Antibody variants against an archaeal UPF0033 domain

This site asks an antibody to handle several kinds of chemistry at once. The target, a UPF0033 domain-containing protein from the TACK group, presents a serine-rich loop beside helices that mix charged and hydrophobic side chains. A binder has to cover the greasy surface while finding partners for the polar groups it takes out of water.

The target sequence: MSSLKIYKELDLTSSSCAGPIGELSSVIDELRDGEAVKVILGDEATKKDITLWSKKKGLKIVQESQEGSKYVLLISK

The starting antibody Fv: VH: EVQLVQSGAEVKKPGSSVKVSCKASGYTFTDYYIHWVRQAPGQGLEWIGEISVRYDLTKYNQKFKDRATLTVDKSTSTAYMELSSLRSEDTAVYYCARLDFFSGTGAMDVWGQGTLVTVSS VL: DIQMTQSPSSVSASVGDRVTITCKASQSVRNYLAWYQQKPGKSPKLLIYKGNNRASGVPSRFSDSGSGTDFTLTISSLQPEDFATYFCQQSYSYPFTFGGGTKVEIK

In silico complex, binder last:
């Protein structure tokens, strides 16, 4: 059972390939235990790169889903 | 030395296709995205699209979506841009450029020398 | 699409002059703004990225200020090698878009 609180939702569907790292990094620094950030991405390559980046940072992708053409990730510490 | 070296100038007739190559050297090809940008004579710069070399996945400017195809050959460290159904307004210099996703800069730090494509009847 | 409006379209200046070029975005691009220099017959060269970060080898006379929608490139003391066309580019959202360019000419 996932009972994580959504701290913030980031709609990055229009963001360039370099933008999501910057946006996500600042939000992750504010994140507490029991919280997650919801990230909405516009393409598969960006989703894969964010997944790789999250793994390198020791973050958890606690949920991923697809809503139409959009990719949704829930990321926690 | 980091370089992107493009194929030579081309003269094409309306309705045909062109495929421009961009050979990378001096860095790890799969670590960067390759972007394509064109510049019509005396005009500004126009973004065509990008390709994630690592994943072989593309994003296009909607203006070019139906006519442009970006590909990579990892074994030769070469990126390609193909533009079909050419018209006279496609006459331009076509550039490839690299962009590091993980640096967070959002900028194209190394550019190819450009390939002039002339479309005339 | 985010439109990038550059001004002036050209400027005539002498060696040693301070030159200021502005770039306005139709909506906020935060700090995802880059400046390129292009000399005749050459490809663009990255000068400044993501605010006031100079690319490797770019002299300190080049600087950027601004954020959001209004950005300024300044050349504090124009040198002979600085006569070129300058472009701004936003990388905040797709498609990437460029300003129309500013040609810096010798007076």
């Amino acid at each position: 059972m996932s009972s994580l609180k959504i701290y913030k939702e980031l709609d990055l569907t229009s963001s360039s390939c370099a933008g999501p790292i910057g946006e996500l990094s600042s939000v992750i620094d504010e994140l507490r235990d029991g919280e997650a950030v919801k990230v909405i991405l516009g393409d598969e390559a960006t989703k894969k790169d964010i997944t790789l980046w999250s793994k390198k940072k020791g973050l958890k992708i606690v949920q991923e889903s697809q809503e139409g053409s959009k990719y949704v990730l829930l990321i926690s510490k | 030395e980091v370089q992107l070296v493009q194929s030579g100038a081309e003269v094409k007739k309306p309705g045909s296709s062109v495929k421009v190559s961009c050979k990378a050297s001096g860095y790890t090809f799969t670590d960067y995205y390759i972007h394509w940008v064109r510049q019509a004579p005396g005009q500004g710069l126009e973004w065509i699209g990008e390709i994630s070399v690592r994943y072989d996945l593309t994003k296009y400017n909607q203006k070019f979506k139906d006519r442009a195809t970006l590909t990579v050959d990892k074994s030769t460290s070469t990126a390609y841009m193909e533009l079909s159904s050419l018209r006279s307004e496609d006459t331009a210099v076509y550039y490839c450029a690299r962009l590091d996703f993980f640096s967070g800069t959002g900028a194209m730090d190394v550019w190819g020398q450009g390939t002039l494509v002339t479309v005339s009847s | 699409d985010i439109q990038m409006t550059q001004s002036p379209s050209s400027v005539s200046a002498s060696v040693g002059d301070r030159v200021t070029i502005t770039c306005k975005a139709s909506q906020s691009v935060r700090n995802y703004l880059a400046w390129y220099q292009q000399k005749p017959g050459k490809s663009p060269k990255l000068l400044i990225y993501k605010g006031n970060n100079r690319a490797s080898g770019v002299p300190s006379r080049f600087s950027d200020s601004g954020s959001g929608t209004d950005f300024t490139l300044t050349i504090s003391s124009l040198q002979p090698e600085d006569f070129a066309t300058y472009f701004c580019q936003q990388s905040y959202s797709y498609p990437f878009t460029f300003g129309g360019g500013t040609k810096v000419e010798i007076k």

HC and LC mark the antibody's heavy and light chains, each numbered sequentially. All structures and effects on binding here are computed predictions, not measurements. Each step makes one swap in the baseline, the best design up to that point.

Step 1 is HC Gly104Ile, at a CDR-H3 glycine that only grazes target Ala18. The change sharply decreases the antibody's predicted affinity. The variant has no reliable placement on the target, so its contacts cannot be read. A branched side chain may not fit here, or the loop may need glycine's backbone freedom.

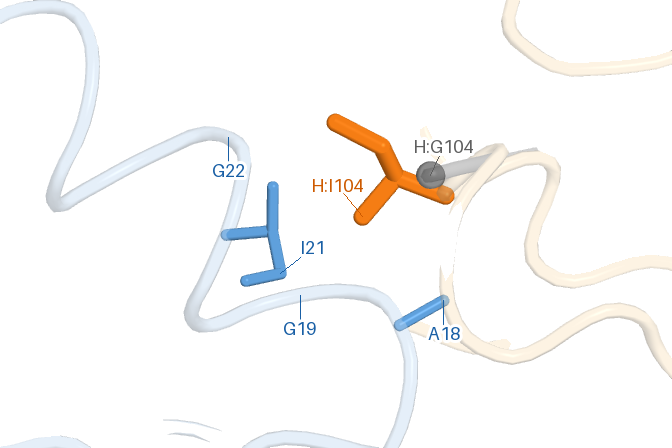
HC Gly104Ile, laid onto the baseline pose, with the old residue in gray, the new in orange, and target Ala18, Gly19, Ile21 and Gly22 in blue. Throughout, dashed lines are the polar contacts of just the one model drawn; only those that persist from model to model count as bonds in the text.

Step 2 is LC Ser93Asn in CDR-L3, where the serine brushes target Ser14, Ser15 and Ser16. With this swap, modelled binding comes out about equal to the baseline, which stays. The asparagine rests against target Ser14, apparently too modest a contact to matter.

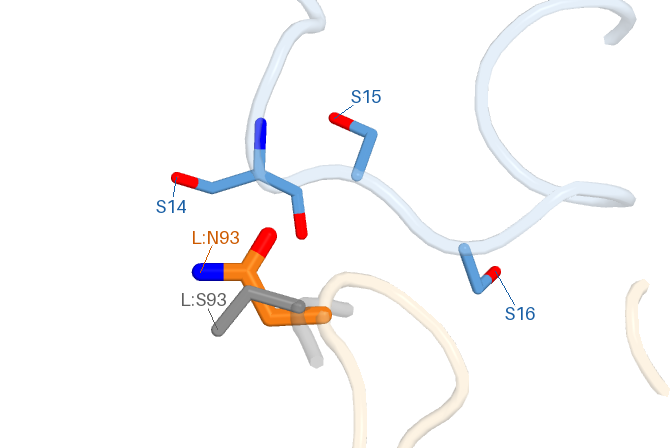
LC Ser93Asn beside target Ser14, Ser15 and Ser16.

Step 3, LC Arg30Gly, replaces a CDR-L1 arginine that forms a salt bridge with target Glu23. Swapping in glycine is expected to leave an about equally good binder, and the baseline stands. The glycine makes no lasting contact, while LC Tyr32 gains a hydrogen bond to the backbone of target Glu23. That bond may compensate, or the ion pair may be worth little in water.

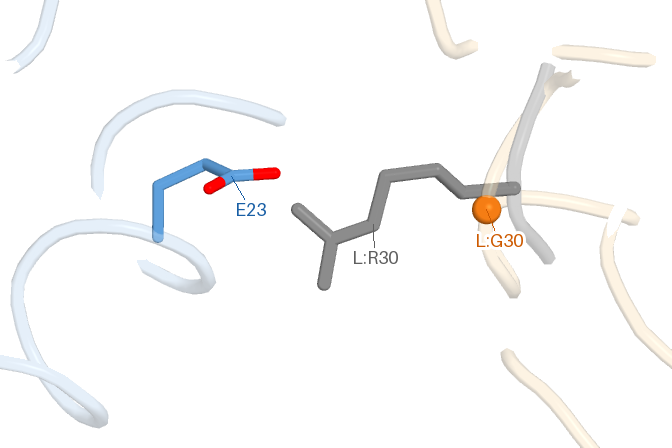
LC Arg30Gly with target Glu23.

Step 4 is HC Tyr55Arg in CDR-H2, where the tyrosine lies against target Lys48 and Asp49. For this variant, the computed strength of binding shrinks greatly. No trustworthy pose emerges. Plausibly the ring suits the lysine's hydrocarbon stem, whereas arginine gives up that surface and brings a like charge close.

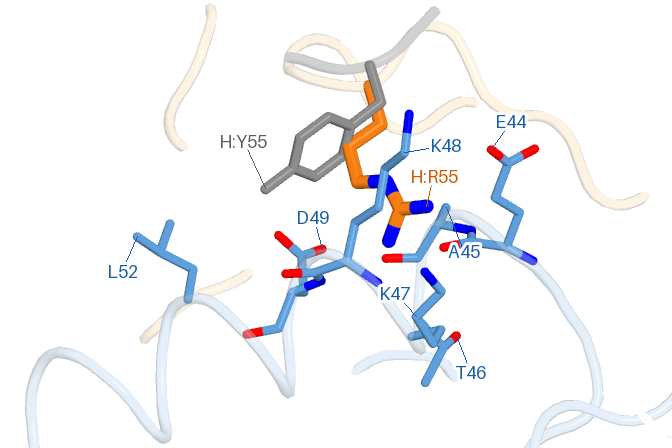
HC Tyr55Arg, laid onto the baseline pose, with target Glu44 through Asp49 and Leu52.

Step 5, HC Arg54Tyr, changes the neighboring arginine, which pairs with target Asp49 and leans on target Leu52. The predicted call is worse. The variant's placement is uncertain, leaving the cause open: the lost charge could matter, or a rigid ring could fit poorly where a flexible chain sat.

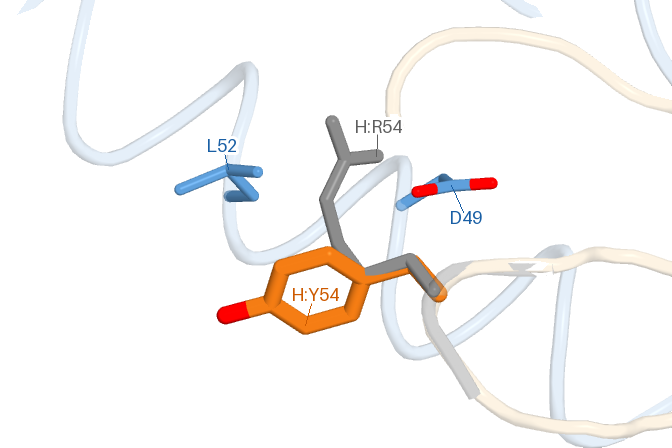
HC Arg54Tyr, laid onto the baseline pose, near target Asp49 and Leu52.

Step 6, HC Gly104Leu, returns to the glycine that skims target Ala18. This change greatly lowers the antibody's predicted affinity, and again no dependable complex is found. Leucine branches farther from the backbone than isoleucine yet fares similarly, which suggests that the trouble is bulk in general or the loss of glycine's flexibility.

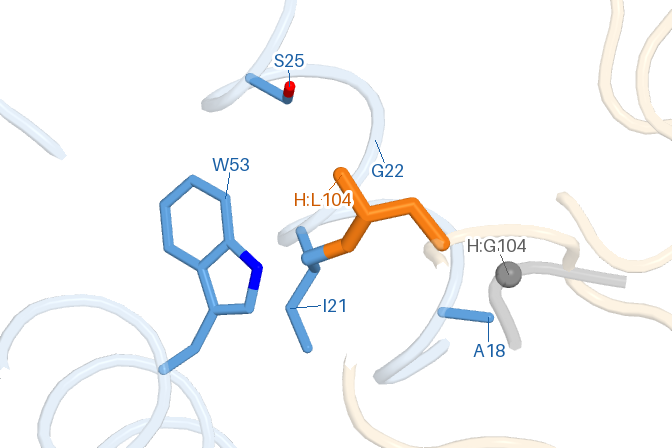
HC Gly104Leu with target Ala18, Ile21, Gly22, Ser25 and Trp53.

Step 7 is HC Leu57Lys, at a CDR-H2 leucine touching target Glu44 and Ala45. With lysine, computed binding comes out level with the baseline, so leucine stays. The lysine still meets target Ala45 but forms no salt bridge with the nearby acids. Its methylene chain probably stands in for the leucine.

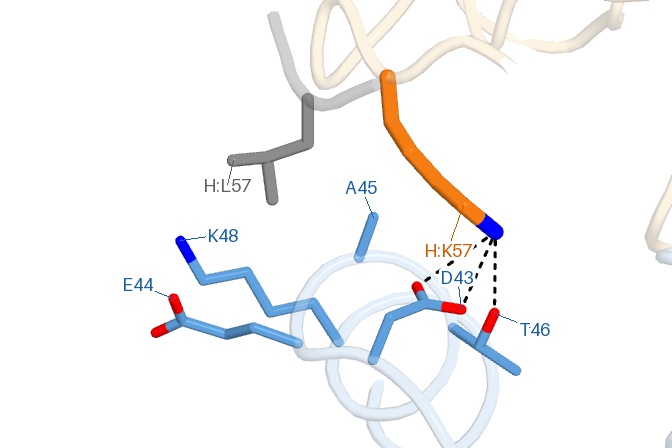
HC Leu57Lys with target Asp43, Glu44, Ala45, Thr46 and Lys48.

Step 8 is LC Tyr32Pro in CDR-L1. The tyrosine covers target Gly19 and hydrogen-bonds to its backbone. Swapping in proline is predicted to leave binding much the same, and it is not kept. Proline has no stable contact with the target, and the salt bridge from HC Lys59 to target Asp43 also disappears. The contacts do not explain why these losses cost so little.

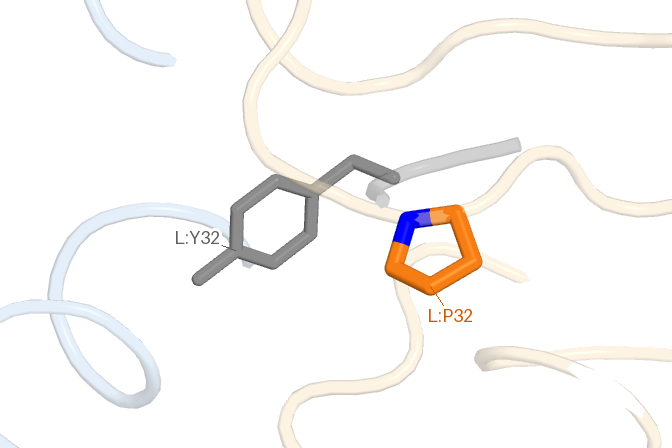
LC Tyr32Pro, with the baseline antibody laid onto the new pose and no target residue near enough to draw.

Step 9 is HC Phe101Asn, at a CDR-H3 ring that sits against target Cys17, Ile21, Asp49 and Ile50. For this variant, the modelled strength of binding persists, and the starting design remains the baseline. Asparagine touches target Asp49 and hydrogen-bonds to it, so a polar contact may be offsetting the lost hydrophobic ones.

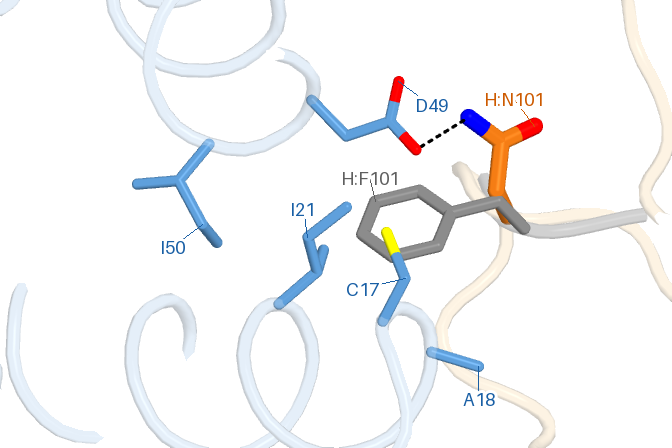
HC Phe101Asn among target Cys17, Ala18, Ile21, Asp49 and Ile50.

Step 10 is LC Tyr92Trp in CDR-L3, where the tyrosine shares a backbone-to-backbone hydrogen bond with target Ser16. The predicted call is far better, and this variant becomes the baseline. Tryptophan keeps that bond and adds packing against target Ser15 and Glu23, while LC Tyr32 reaches target Ala18. The larger ring likely helps by spanning the target's loop and adjacent helix. LC Tyr94 lets go of target Ser15, and HC Arg54 loses its salt bridge to target Asp49, so that ion pair appears dispensable here.

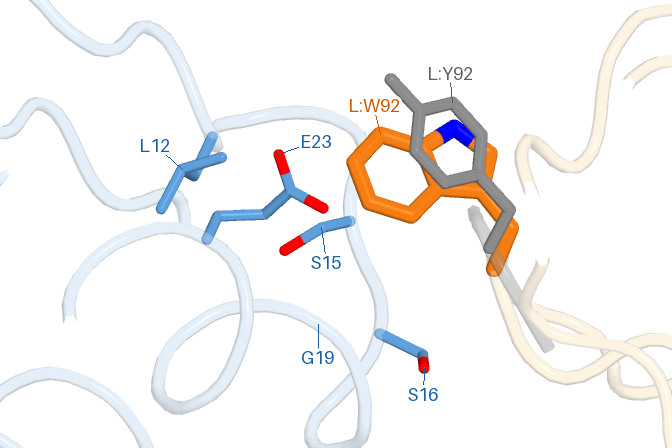
LC Tyr92Trp with target Leu12, Ser15, Ser16, Gly19 and Glu23.

Step 11, HC Phe101Pro, revisits the ring lying on target Cys17, Ile21, Asp49 and Ile50. Within the antibody, this change increases predicted affinity, and it joins LC Trp92 in the baseline. Proline itself contacts only target Asp49, but HC Phe102 now reaches target Ile21 and Lys56, and HC Tyr33 presses on target Asp49. A hydrogen bond from HC Tyr55 to that aspartate is lost, as is the contact of LC Tyr32 with target Ala18. Since asparagine is also tolerated, the ring seems unnecessary, and proline may additionally shape the loop to seat its neighbor.

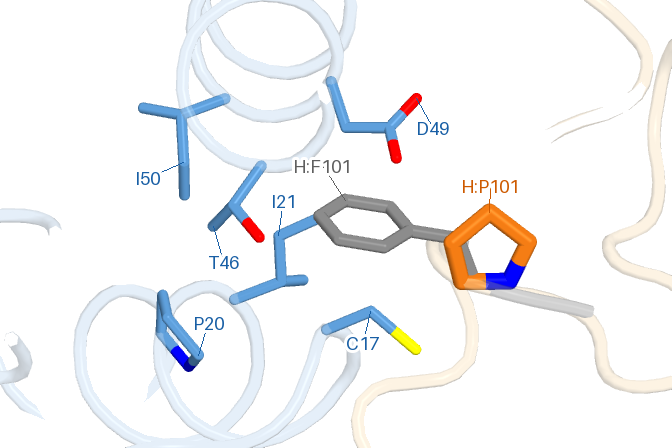
HC Phe101Pro among target Cys17, Pro20, Ile21, Thr46, Asp49 and Ile50.

Step 12 is HC Met108Phe, at a CDR-H3 position with no persistent target contact. With phenylalanine, modelled binding comes out about equal to the baseline, and methionine is retained. The ring does not engage the target either, which probably accounts for the indifference.

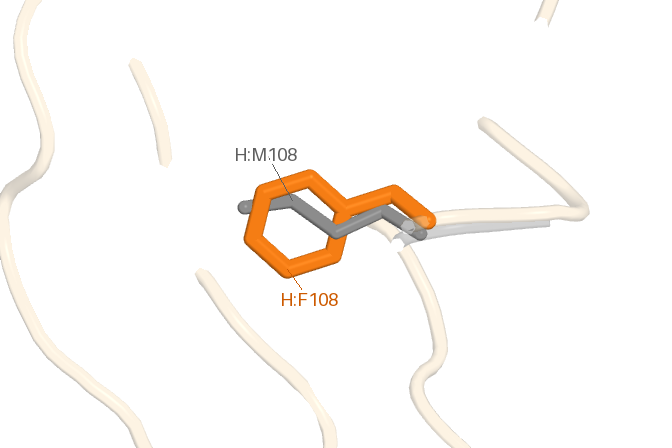
HC Met108Phe, with no target residue close enough to show.

Step 13 is HC Tyr33Thr. This CDR-H1 tyrosine rests on target Cys17 and Asp49 and hydrogen-bonds to the aspartate. Swapping in threonine is expected to leave a weaker binder, so the baseline holds. Threonine keeps none of these contacts, presumably because it is too short. HC Tyr55 picks up a hydrogen bond to target Asp49, apparently without making up the loss.

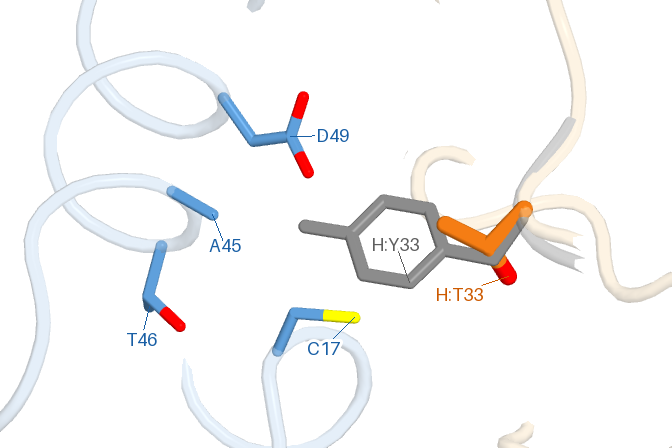
HC Tyr33Thr with target Cys17, Ala45, Thr46 and Asp49.

Step 14 is LC Phe96Leu, at a CDR-L3 ring that abuts target Ser16. For the leucine variant, predicted binding strength holds steady, and the baseline is unchanged. Leucine makes only glancing contact with that serine, suggesting that close packing here contributes little.

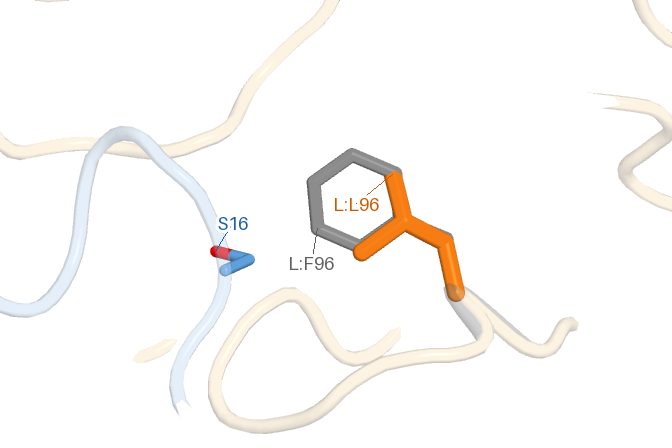
LC Phe96Leu beside target Ser16.

Step 15 is HC Ser52His in CDR-H2, where the serine scarcely reaches target Ala45. The computed call is better, and the swap is carried forward. Histidine lies against target Asp49 and hydrogen-bonds to it. Relative to the previous baseline, HC Lys59 gains a salt bridge with target Asp43, HC Leu99 meets target Cys17, and LC Tyr32 regains target Ala18. In exchange, HC Tyr33 stops packing against target Asp49, HC Arg54 leaves target Leu52, and HC Tyr55 loses a hydrogen bond to the backbone of target Lys48. The likely benefit is a donor long enough to reach the carboxylate.

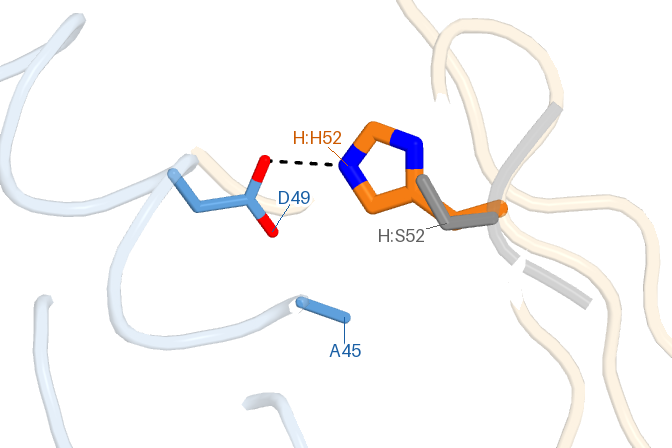
HC Ser52His with target Ala45 and Asp49.

The best design overall combines HC Ser52His/Phe101Pro with LC Tyr92Trp. It is predicted to bind far better than the start, and its interface is modelled with confidence.

Its sequence: VH: EVQLVQSGAEVKKPGSSVKVSCKASGYTFTDYYIHWVRQAPGQGLEWIGEIHVRYDLTKYNQKFKDRATLTVDKSTSTAYMELSSLRSEDTAVYYCARLDPFSGTGAMDVWGQGTLVTVSS VL: DIQMTQSPSSVSASVGDRVTITCKASQSVRNYLAWYQQKPGKSPKLLIYKGNNRASGVPSRFSDSGSGTDFTLTISSLQPEDFATYFCQQSWSYPFTFGGGTKVEIK

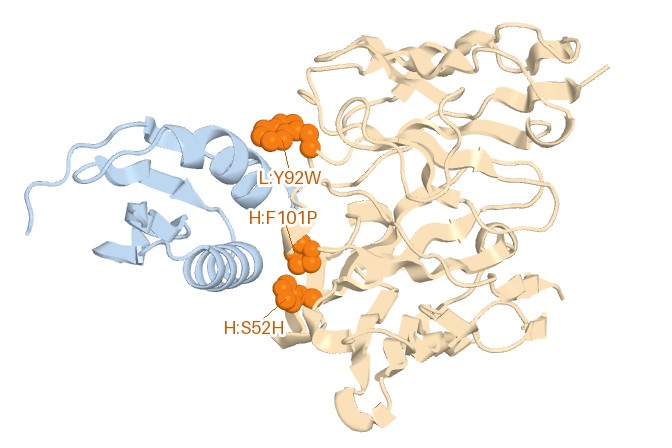
The whole complex, with the target in pale blue, the antibody in pale orange, and the side chains from HC Ser52His/Phe101Pro and LC Tyr92Trp as orange spheres.

The predictions favor a binder that holds the target's serine loop through hydrogen bonds and surrounds target Asp49 with donors. At the loop, the backbones of LC Ser91 and Trp92 bond to target Ser16, and LC Tyr94 bonds to the backbone of target Cys17. A large aromatic at LC 92, touching both target Ser15 and Glu23, gives the largest predicted gain. At target Asp49, the favored partners are rings that can donate a hydrogen bond, HC Tyr33 and His52. Proline is preferred at HC 101, beside an aromatic HC Phe102 that covers target Ile21, Leu52, Trp53 and Lys56.

The predictions also favor keeping glycine at HC 104, tyrosine at HC 55 and arginine at HC 54. They argue most strongly against bulky aliphatic residues at HC 104 and arginine at HC 55, and also against tyrosine at HC 54 and a short side chain such as threonine at HC 33. The swaps tried at LC 30, 32, 93 and 96 and at HC 57 and 108 make little computed difference, so those positions appear to leave more freedom of choice.